The starting design was a 125-residue nanobody modelled against an antibiotic biosynthesis monooxygenase from Actinomycetes, with all three CDR loops touching the target.

Target sequence: MSGEVRVLVHHHAEEPEEIRRAYHEVSSALAGVPGMLGNELLESVAGRPGFVVLSRWRDLRSFLAWEQGAEHRRSTAPLRPYQDRDLPVPYAIYQVSAAY

Starting design: QVQLVESGGGSVQAGGSLRLSCAASGYIDSAYDMGWFRQAPGKEREGVAALRRLDGRTYYADSVKGRFTVSLDNAKNTVYLQMNSLKPEDTALYYCAARFFLGADPLDPDEYNYWGQGTQVTVSA

The two are predicted to dock like this:
Amino acid sequence: MSGEVRVLVHHHAEEPEEIRRAYHEVSSALAGVPGMLGNELLESVAGRPGFVVLSRWRDLRSFLAWEQGAEHRRSTAPLRPYQDRDLPVPYAIYQVSAAY
Amino acid sequence: QVQLVESGGGSVQAGGSLRLSCAASGYIDSAYDMGWFRQAPGKEREGVAALRRLDGRTYYADSVKGRFTVSLDNAKNTVYLQMNSLKPEDTALYYCAARFFLGADPLDPDEYNYWGQGTQVTVSA
Repeated sequence: MSGEVRVLVHHHAEEPEEIRRAYHEVSSALAGVPGMLGNELLESVAGRPGFVVLSRWRDLRSFLAWEQGAEHRRSTAPLRPYQDRDLPVPYAIYQVSAAY
Repeated sequence: QVQLVESGGGSVQAGGSLRLSCAASGYIDSAYDMGWFRQAPGKEREGVAALRRLDGRTYYADSVKGRFTVSLDNAKNTVYLQMNSLKPEDTALYYCAARFFLGADPLDPDEYNYWGQGTQVTVSA
């Protein structure tokens, strides 16, 4: 439990289906990434409109190794245009402190 | 909000050294990467060096590896570029930049959303 990491990245588009399509394309290419425990596409139901891509990682090192690799650039390209650049900081990285 | 101010540029003979500073203010603690870019007359802006704030990892263009060092002083919110063994081809306007989103290439200027005004470096033969 200690050391598991959650990475949240905000996305938006005038046509939400573009994000859903891009998410499925990216996620189908992520099979077998060392240390990735899974990912989800979260659609806003209240508050700021848009989506969050939530990825779960065994530890921060695993995320950083993938994020810095050449495969990361290629596999995430379909989603990259949709990062919410109207937010001051469209990402957040958390370490799990407790879970039930 | 985010403000980036470069200093330390100037003229130097080939083989010399300069240290550029980038004073950052505002919401800069949330920046993902900070970088140095340069543009010579008639050329496109290119990445020189970048630093990942989360783990301190650094990135360098091949043309400057071994000669330039990027560093960060967190207490002063200041990014430095130490430039040693300068060559005439290093002559350019140097920019400090920051990005707040997860990008693919730390040295790609199109991935950066905050920019300073630039400081001139001139290296004479």

Residues were numbered sequentially along each chain, not by an antibody scheme. In CDR1, Tyr27, Ser30 and Tyr32 lay along target Pro88, Val89 and Tyr91. In CDR2, Arg52, Asp55 and Arg57 faced the target helix carrying Leu64, Glu67 and Gln68. In CDR3, Phe100, Phe101 and Leu102 met the target between Gln83 and Tyr91, while Ala104 rested on target Arg73 and Arg80.

All structures and binding changes were computed, and none was checked by experiment. Each mutant was made from, and compared with, the best design so far, called the incumbent.

Scoring R52W suggested poorer predicted binding to the target. Binder Arg52 had formed a salt bridge with target Glu67, which a neutral indole cannot reproduce. The mutant could not be placed reliably, so the lost charge pair was only a plausible cause. The starting design remained the incumbent.

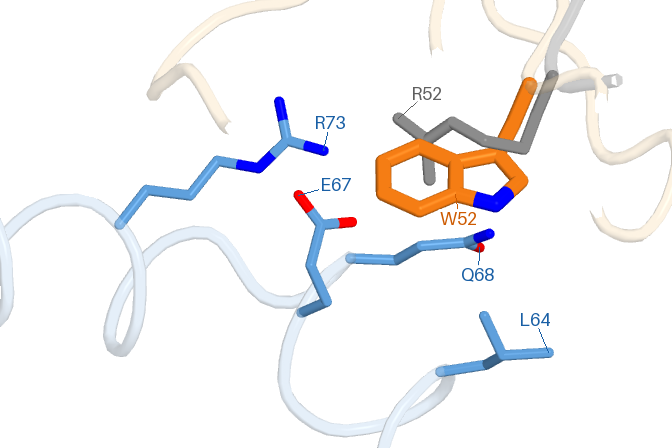
R52W near target Leu64, Glu67, Gln68 and Arg73, with the old side chain in gray, the new one in orange and target residues in blue. Throughout, dashed lines are the polar contacts of just the one model drawn; the text goes by what most predictions agree on, which may be fewer bonds.

The bottom line on Y32W was greatly improved predicted binding. Binder Tyr32 had touched target Glu67 and Tyr91. Tryptophan kept both, reached Phe63, Leu64 and Ile93, and hydrogen-bonded to Glu67. The larger ring probably covered this hydrophobic patch more fully while offering its NH to the carboxylate. Binder Arg52 also gained hydrogen bonds to target Gln68 and the Leu64 backbone, although CDR3 lost contacts with Pro90 and Arg73. Y32W was carried forward.

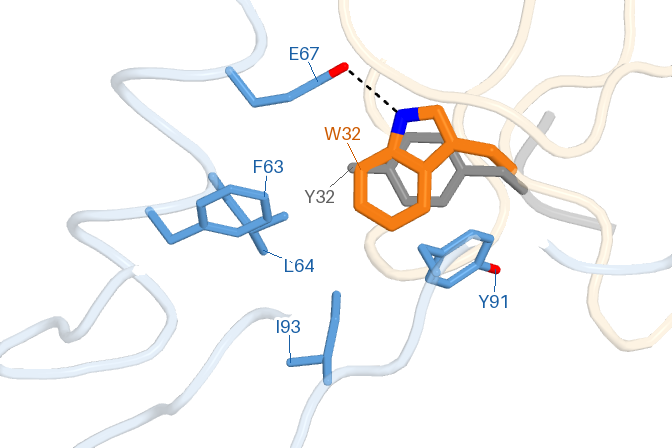
Y32W with target Phe63, Leu64, Glu67, Tyr91 and Ile93.

After S30N+E111Y, the binder showed a large loss in predicted affinity relative to the incumbent. Asn30 in CDR1 preserved serine's contact with target Val89 and its backbone hydrogen bond to Tyr91. In CDR3, replacing Glu111 exchanged a salt bridge with target Arg85 for tyrosine packing against Arg80. Removing an acid beside these arginines seemed the likelier cause, but neither edit was tested alone.

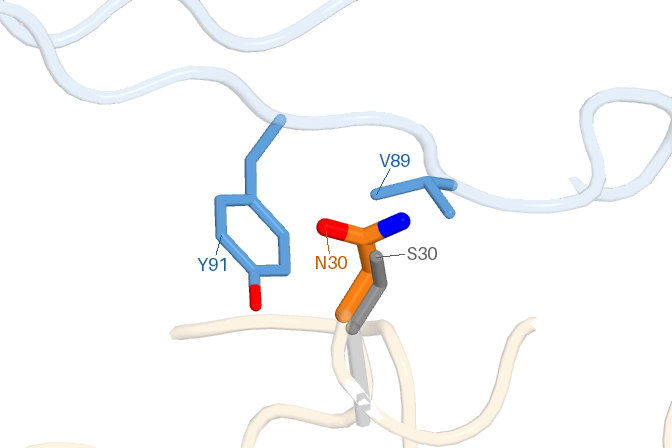
S30N beside target Val89 and Tyr91.

Once R52W was introduced into the Trp32 incumbent, the modelled interaction weakened sharply. Binder Arg52 now supplied hydrogen bonds to target Gln68 and the Leu64 backbone as well as the Glu67 salt bridge. No dependable pose emerged for the mutant, but a rigid, uncharged ring was unlikely to sustain that network.

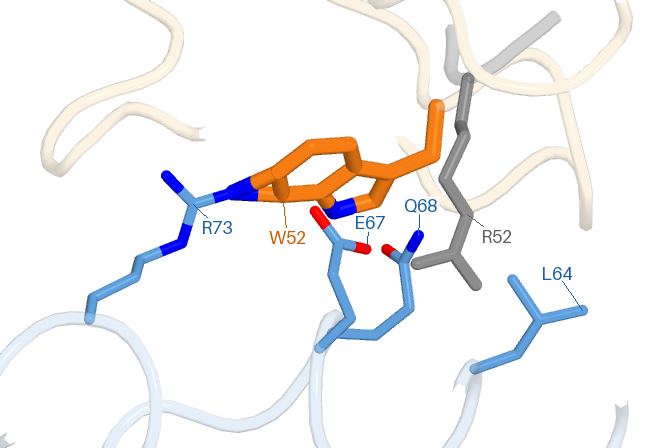
R52W alongside target Leu64, Glu67, Gln68 and Arg73.

Evaluation of G103Y+A104G suggested better predicted binding. In CDR3, Gly103 had offered only backbone hydrogen bonds to target Glu67 and Arg80, whereas Tyr103 nestled among Val9, Phe63, Trp66, Glu67, His72, Thr76 and Arg80. Binder Gly104 gave up alanine's contact with target Arg80 and made backbone hydrogen bonds to His72 and Arg73. Binder Arg99 also gained a salt bridge with target Glu67. The ring probably filled a partly aromatic pocket, perhaps helped by its flexible neighbour, although their contributions were not separated. Both edits were kept.

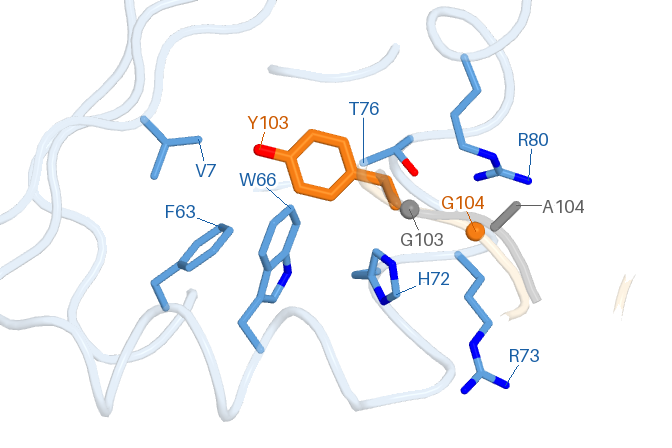
G103Y+A104G among target Phe63, Trp66, His72, Arg73, Thr76 and Arg80.

For R52W+L102P, the bottom line was much poorer predicted binding. The edits removed binder Arg52 from its polar network and replaced Leu102, which had lain against target Tyr91 with a backbone hydrogen bond to Gln83. The new complex was too uncertain to interpret. Because R52W had already been unfavourable alone, the proline's share could not be judged.

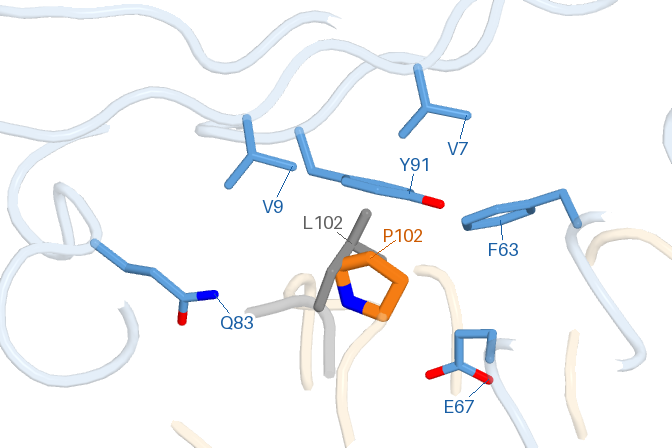
L102P near target Val9, Phe63, Gln83 and Tyr91.

After L54H+D105Y, computed affinity fell far below that of the incumbent. Leu54 in CDR2 had touched target Leu60 and Leu64, but the more polar histidine reached only Leu64, and binder Arg52 lost its hold on that residue. In CDR3, Tyr105 contacted target Arg73 as aspartate had, though without a complementary charge. Reduced hydrophobic cover, weaker electrostatic attraction or both could have been responsible.

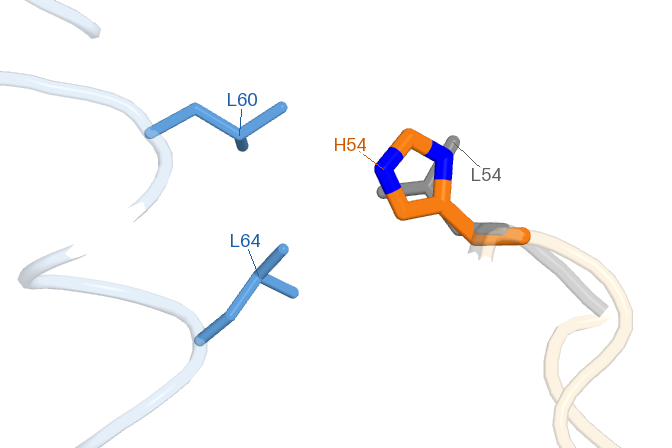
L54H beside target Leu60 and Leu64.

Once F100I+P106D was introduced into CDR3, the predicted interaction weakened. Binder Phe100 had rested on target Val89, whereas isoleucine met Pro90 instead. Binder Pro106 had only grazed target Arg73; aspartate formed a salt bridge with it but also came close to Glu67. Repulsion between the acids, or loss of proline's restraint on the loop, may have outweighed the new charge pair, and the effect of Ile100 remained unresolved.

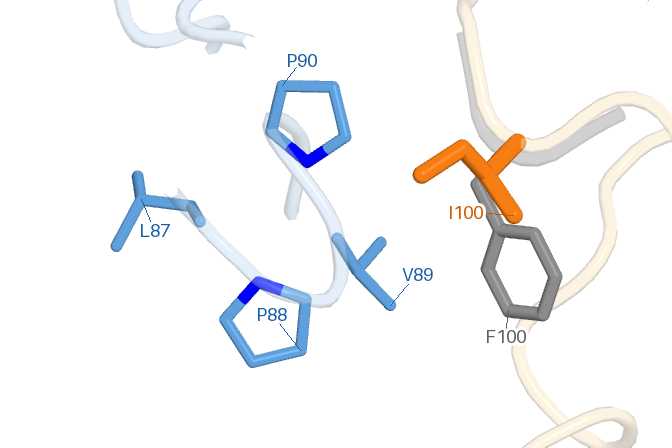
F100I with target Leu87, Pro88, Val89 and Pro90.

Scoring F100E+F101N+Y103Q pointed to much poorer predicted binding. In the incumbent, Phe100 had covered target Val89, Phe101 had lain against target Gln83, Arg85 and Pro90, and Tyr103 had occupied the pocket. Making all of them smaller and polar presumably removed much of the CDR3 packing, although no trustworthy pose was available to show it.

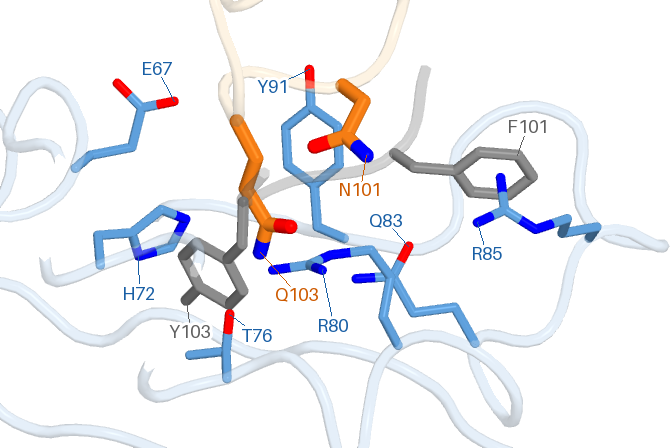
F101N+Y103Q near target His72, Thr76, Arg80, Gln83 and Arg85.

The verdict on S30G+F100L+F101R was improved predicted binding. Binder Gly30 lost serine's contact with target Val89 but kept the backbone hydrogen bond to Tyr91, and binder Leu100 still covered Val89. Binder Arg101 retained target Pro90, gave up packing against Gln83 and Arg85, and placed its positive charge near that of Arg85. Binder Leu102 regained a contact with target Phe63. These mixed changes did not readily explain the gain, and no single edit could be credited. All three passed into the new incumbent.

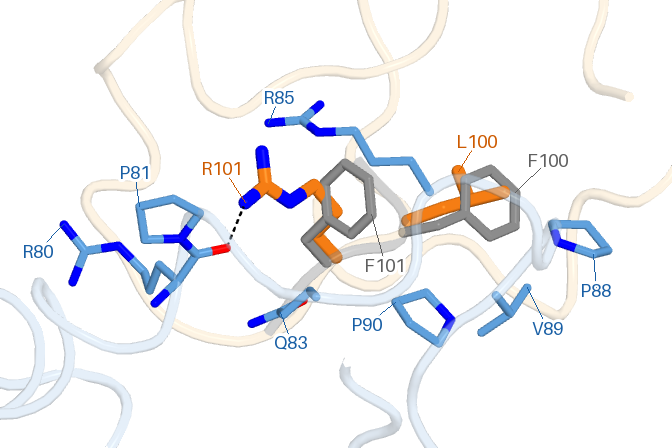
F100L+F101R with target Gln83, Arg85, Pro88, Val89 and Pro90.

After G30A+L100F+L102P, the binder showed a loss in predicted affinity relative to that incumbent. Binder Ala30 added a contact with target Val89, which Phe100 touched as leucine had. Binder Pro102 kept target Tyr91 and the Gln83 hydrogen bond but exchanged Phe63 for packing against Val9 and Gln83. Binder Trp32 and Arg52 both lost target Leu64, suggesting that gains elsewhere did not make up for a looser fit on this part of the helix.

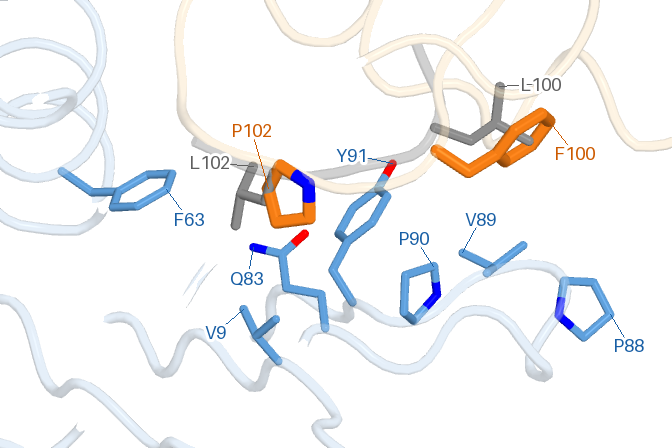
L100F+L102P near target Val9, Phe63, Gln83, Val89 and Tyr91.

Once G30A+L102P was introduced, the modelled interaction weakened greatly. Binder Ala30 and Pro102 made the same contacts as in the preceding mutant, and Trp32 and Arg52 again lost target Leu64. The two mutants differed only at binder position 100, so phenylalanine appeared to soften the loss in this background. Leucine was therefore not necessarily the better residue there.

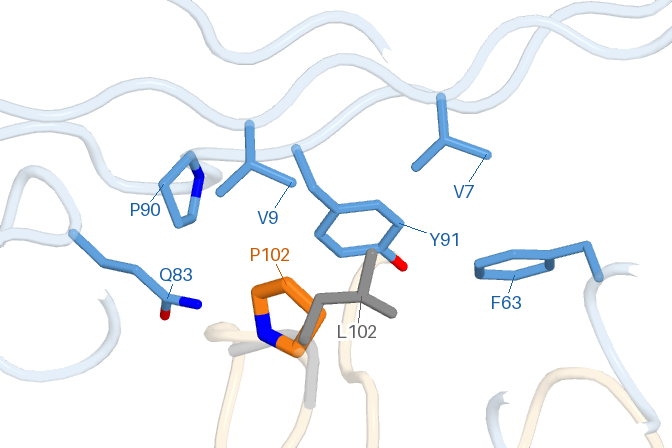
L102P among target Val9, Phe63, Gln83, Pro90 and Tyr91.

Assessment of R57H+L102I+E111R suggested far poorer predicted binding. Arg57 in CDR2 had leaned on target Gln68, binder Leu102 had spanned target Phe63 and Tyr91, and binder Glu111 had by now paired with target Arg80. Reversing that charge probably introduced repulsion, and β-branched isoleucine may have fitted less well than leucine. The mutant's placement was uncertain, and the edits could not be disentangled.

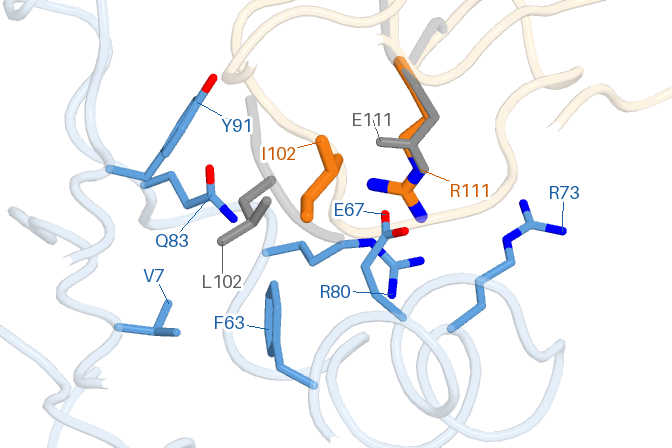
L102I+E111R laid onto the earlier design's pose, with target Phe63, Arg73, Arg80, Gln83 and Tyr91.

The bottom line on L54F+D55I+L102F was much poorer computed binding. In CDR2, Leu54 had contacted target Leu60 and Leu64, and Asp55 had also touched Leu64. Binder Leu102 had sat against target Phe63 and Tyr91. No reliable arrangement was found for the mutant. Crowding by the added rings was one possible reason that hydrophobic replacements did not suit these hydrophobic surfaces.

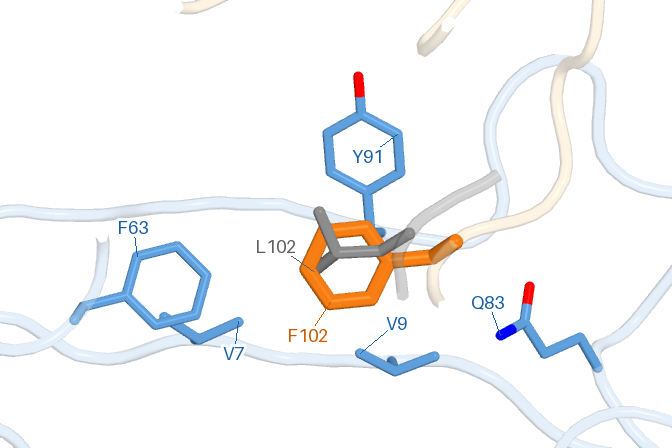
L102F with target Val7, Val9, Phe63, Gln83 and Tyr91.

After R52W+L102P was applied to the current incumbent, the binder showed a large loss in predicted affinity. As before, the complex could not be modelled with confidence. The intervening edits at binder positions 30, 100 and 101 apparently could not compensate for disturbing both the polar network around target Glu67 and the packing against target Phe63.

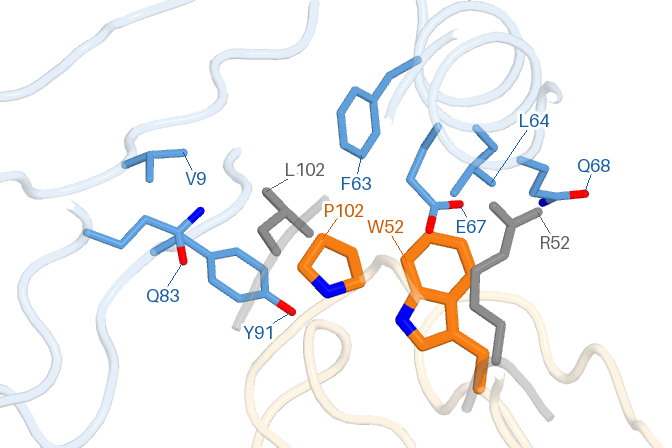
R52W+L102P near target Phe63, Leu64, Glu67, Gln68, Gln83 and Tyr91.

Once G30A+R52W was introduced, the predicted interaction weakened severely. Binder Gly30 had made a backbone hydrogen bond to target Tyr91, and Arg52 had engaged target Leu64, Glu67 and Gln68. The new contacts could not be established. Every mutant containing Trp52 shared that uncertainty, making loss of the arginine the leading explanation.

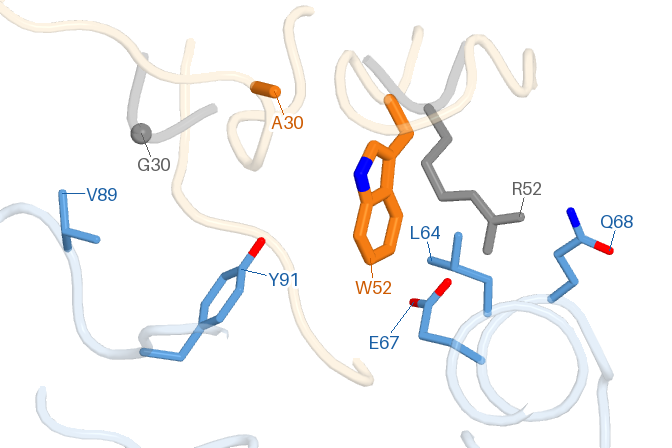
G30A+R52W with target Leu64, Glu67, Gln68, Val89 and Tyr91.

Scoring L102P alone suggested poorer predicted binding. Proline retained target Tyr91 and the backbone hydrogen bond to Gln83 but did not reach Phe63. Elsewhere, binder Trp32 lost target Leu64, binder Leu54 lost target Leu60, and binder Arg99 lost its salt bridge with target Glu67. The short, constrained residue may thus have altered how the nanobody sat on the helix. The loss was milder than with G30A+L102P, implying a further cost from Ala30 in that pair.

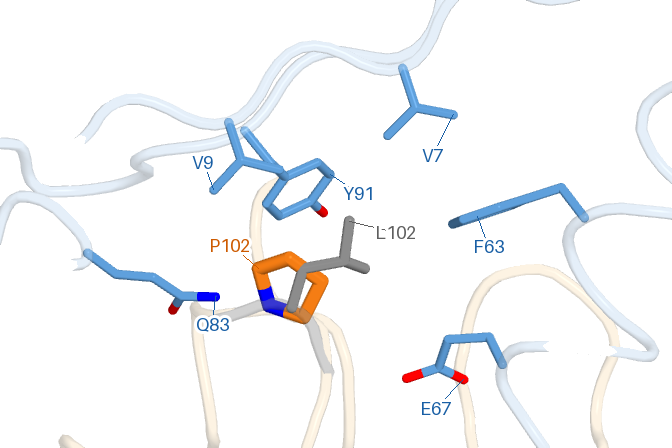
L102P beside target Val9, Phe63, Glu67, Gln83 and Tyr91.

The best design overall was S30G+Y32W+F100L+F101R+G103Y+A104G. It was predicted to bind far better than the starting design, and its interface was modelled with confidence.

Final design: QVQLVESGGGSVQAGGSLRLSCAASGYIDGAWDMGWFRQAPGKEREGVAALRRLDGRTYYADSVKGRFTVSLDNAKNTVYLQMNSLKPEDTALYYCAARLRLYGDPLDPDEYNYWGQGTQVTVSA

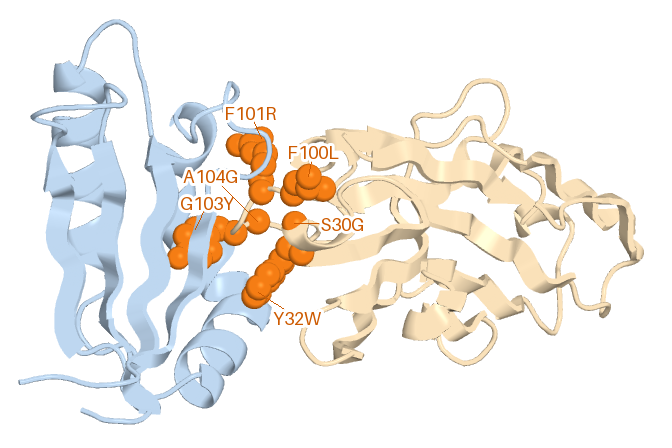
The whole final complex, with the target in pale blue, the binder in pale orange and side chains that differ from the start as orange spheres.

Taken together, the predictions favoured large aromatic side chains at two binder positions. Trp32, the only improvement traced to a single edit, bridged target Phe63 and Leu64 to Tyr91 and Ile93 while hydrogen-bonding to Glu67. Tyr103, introduced with Gly104, filled the pocket lined by target Val9, Phe63, Trp66 and His72. Binder position 52 favoured arginine, a long, positive hydrogen-bond donor facing target Glu67 and Gln68. The best design also kept leucines at 54 and 102 against hydrophobic surfaces, and its Asp105, Asp108 and Glu111 complemented target Arg73 and Arg80. Preferences at binder positions 30, 100 and 101 were less certain, with glycine, a hydrophobic residue and arginine, respectively, serving well together.

The predictions argued most directly against tryptophan at binder position 52 and proline at 102. On the weaker evidence of combined edits, they also disfavoured removing the acids that faced the target's arginines, exchanging the CDR3 aromatics wholesale for smaller polar residues, and putting aromatic rings in place of binder Leu54 or Leu102.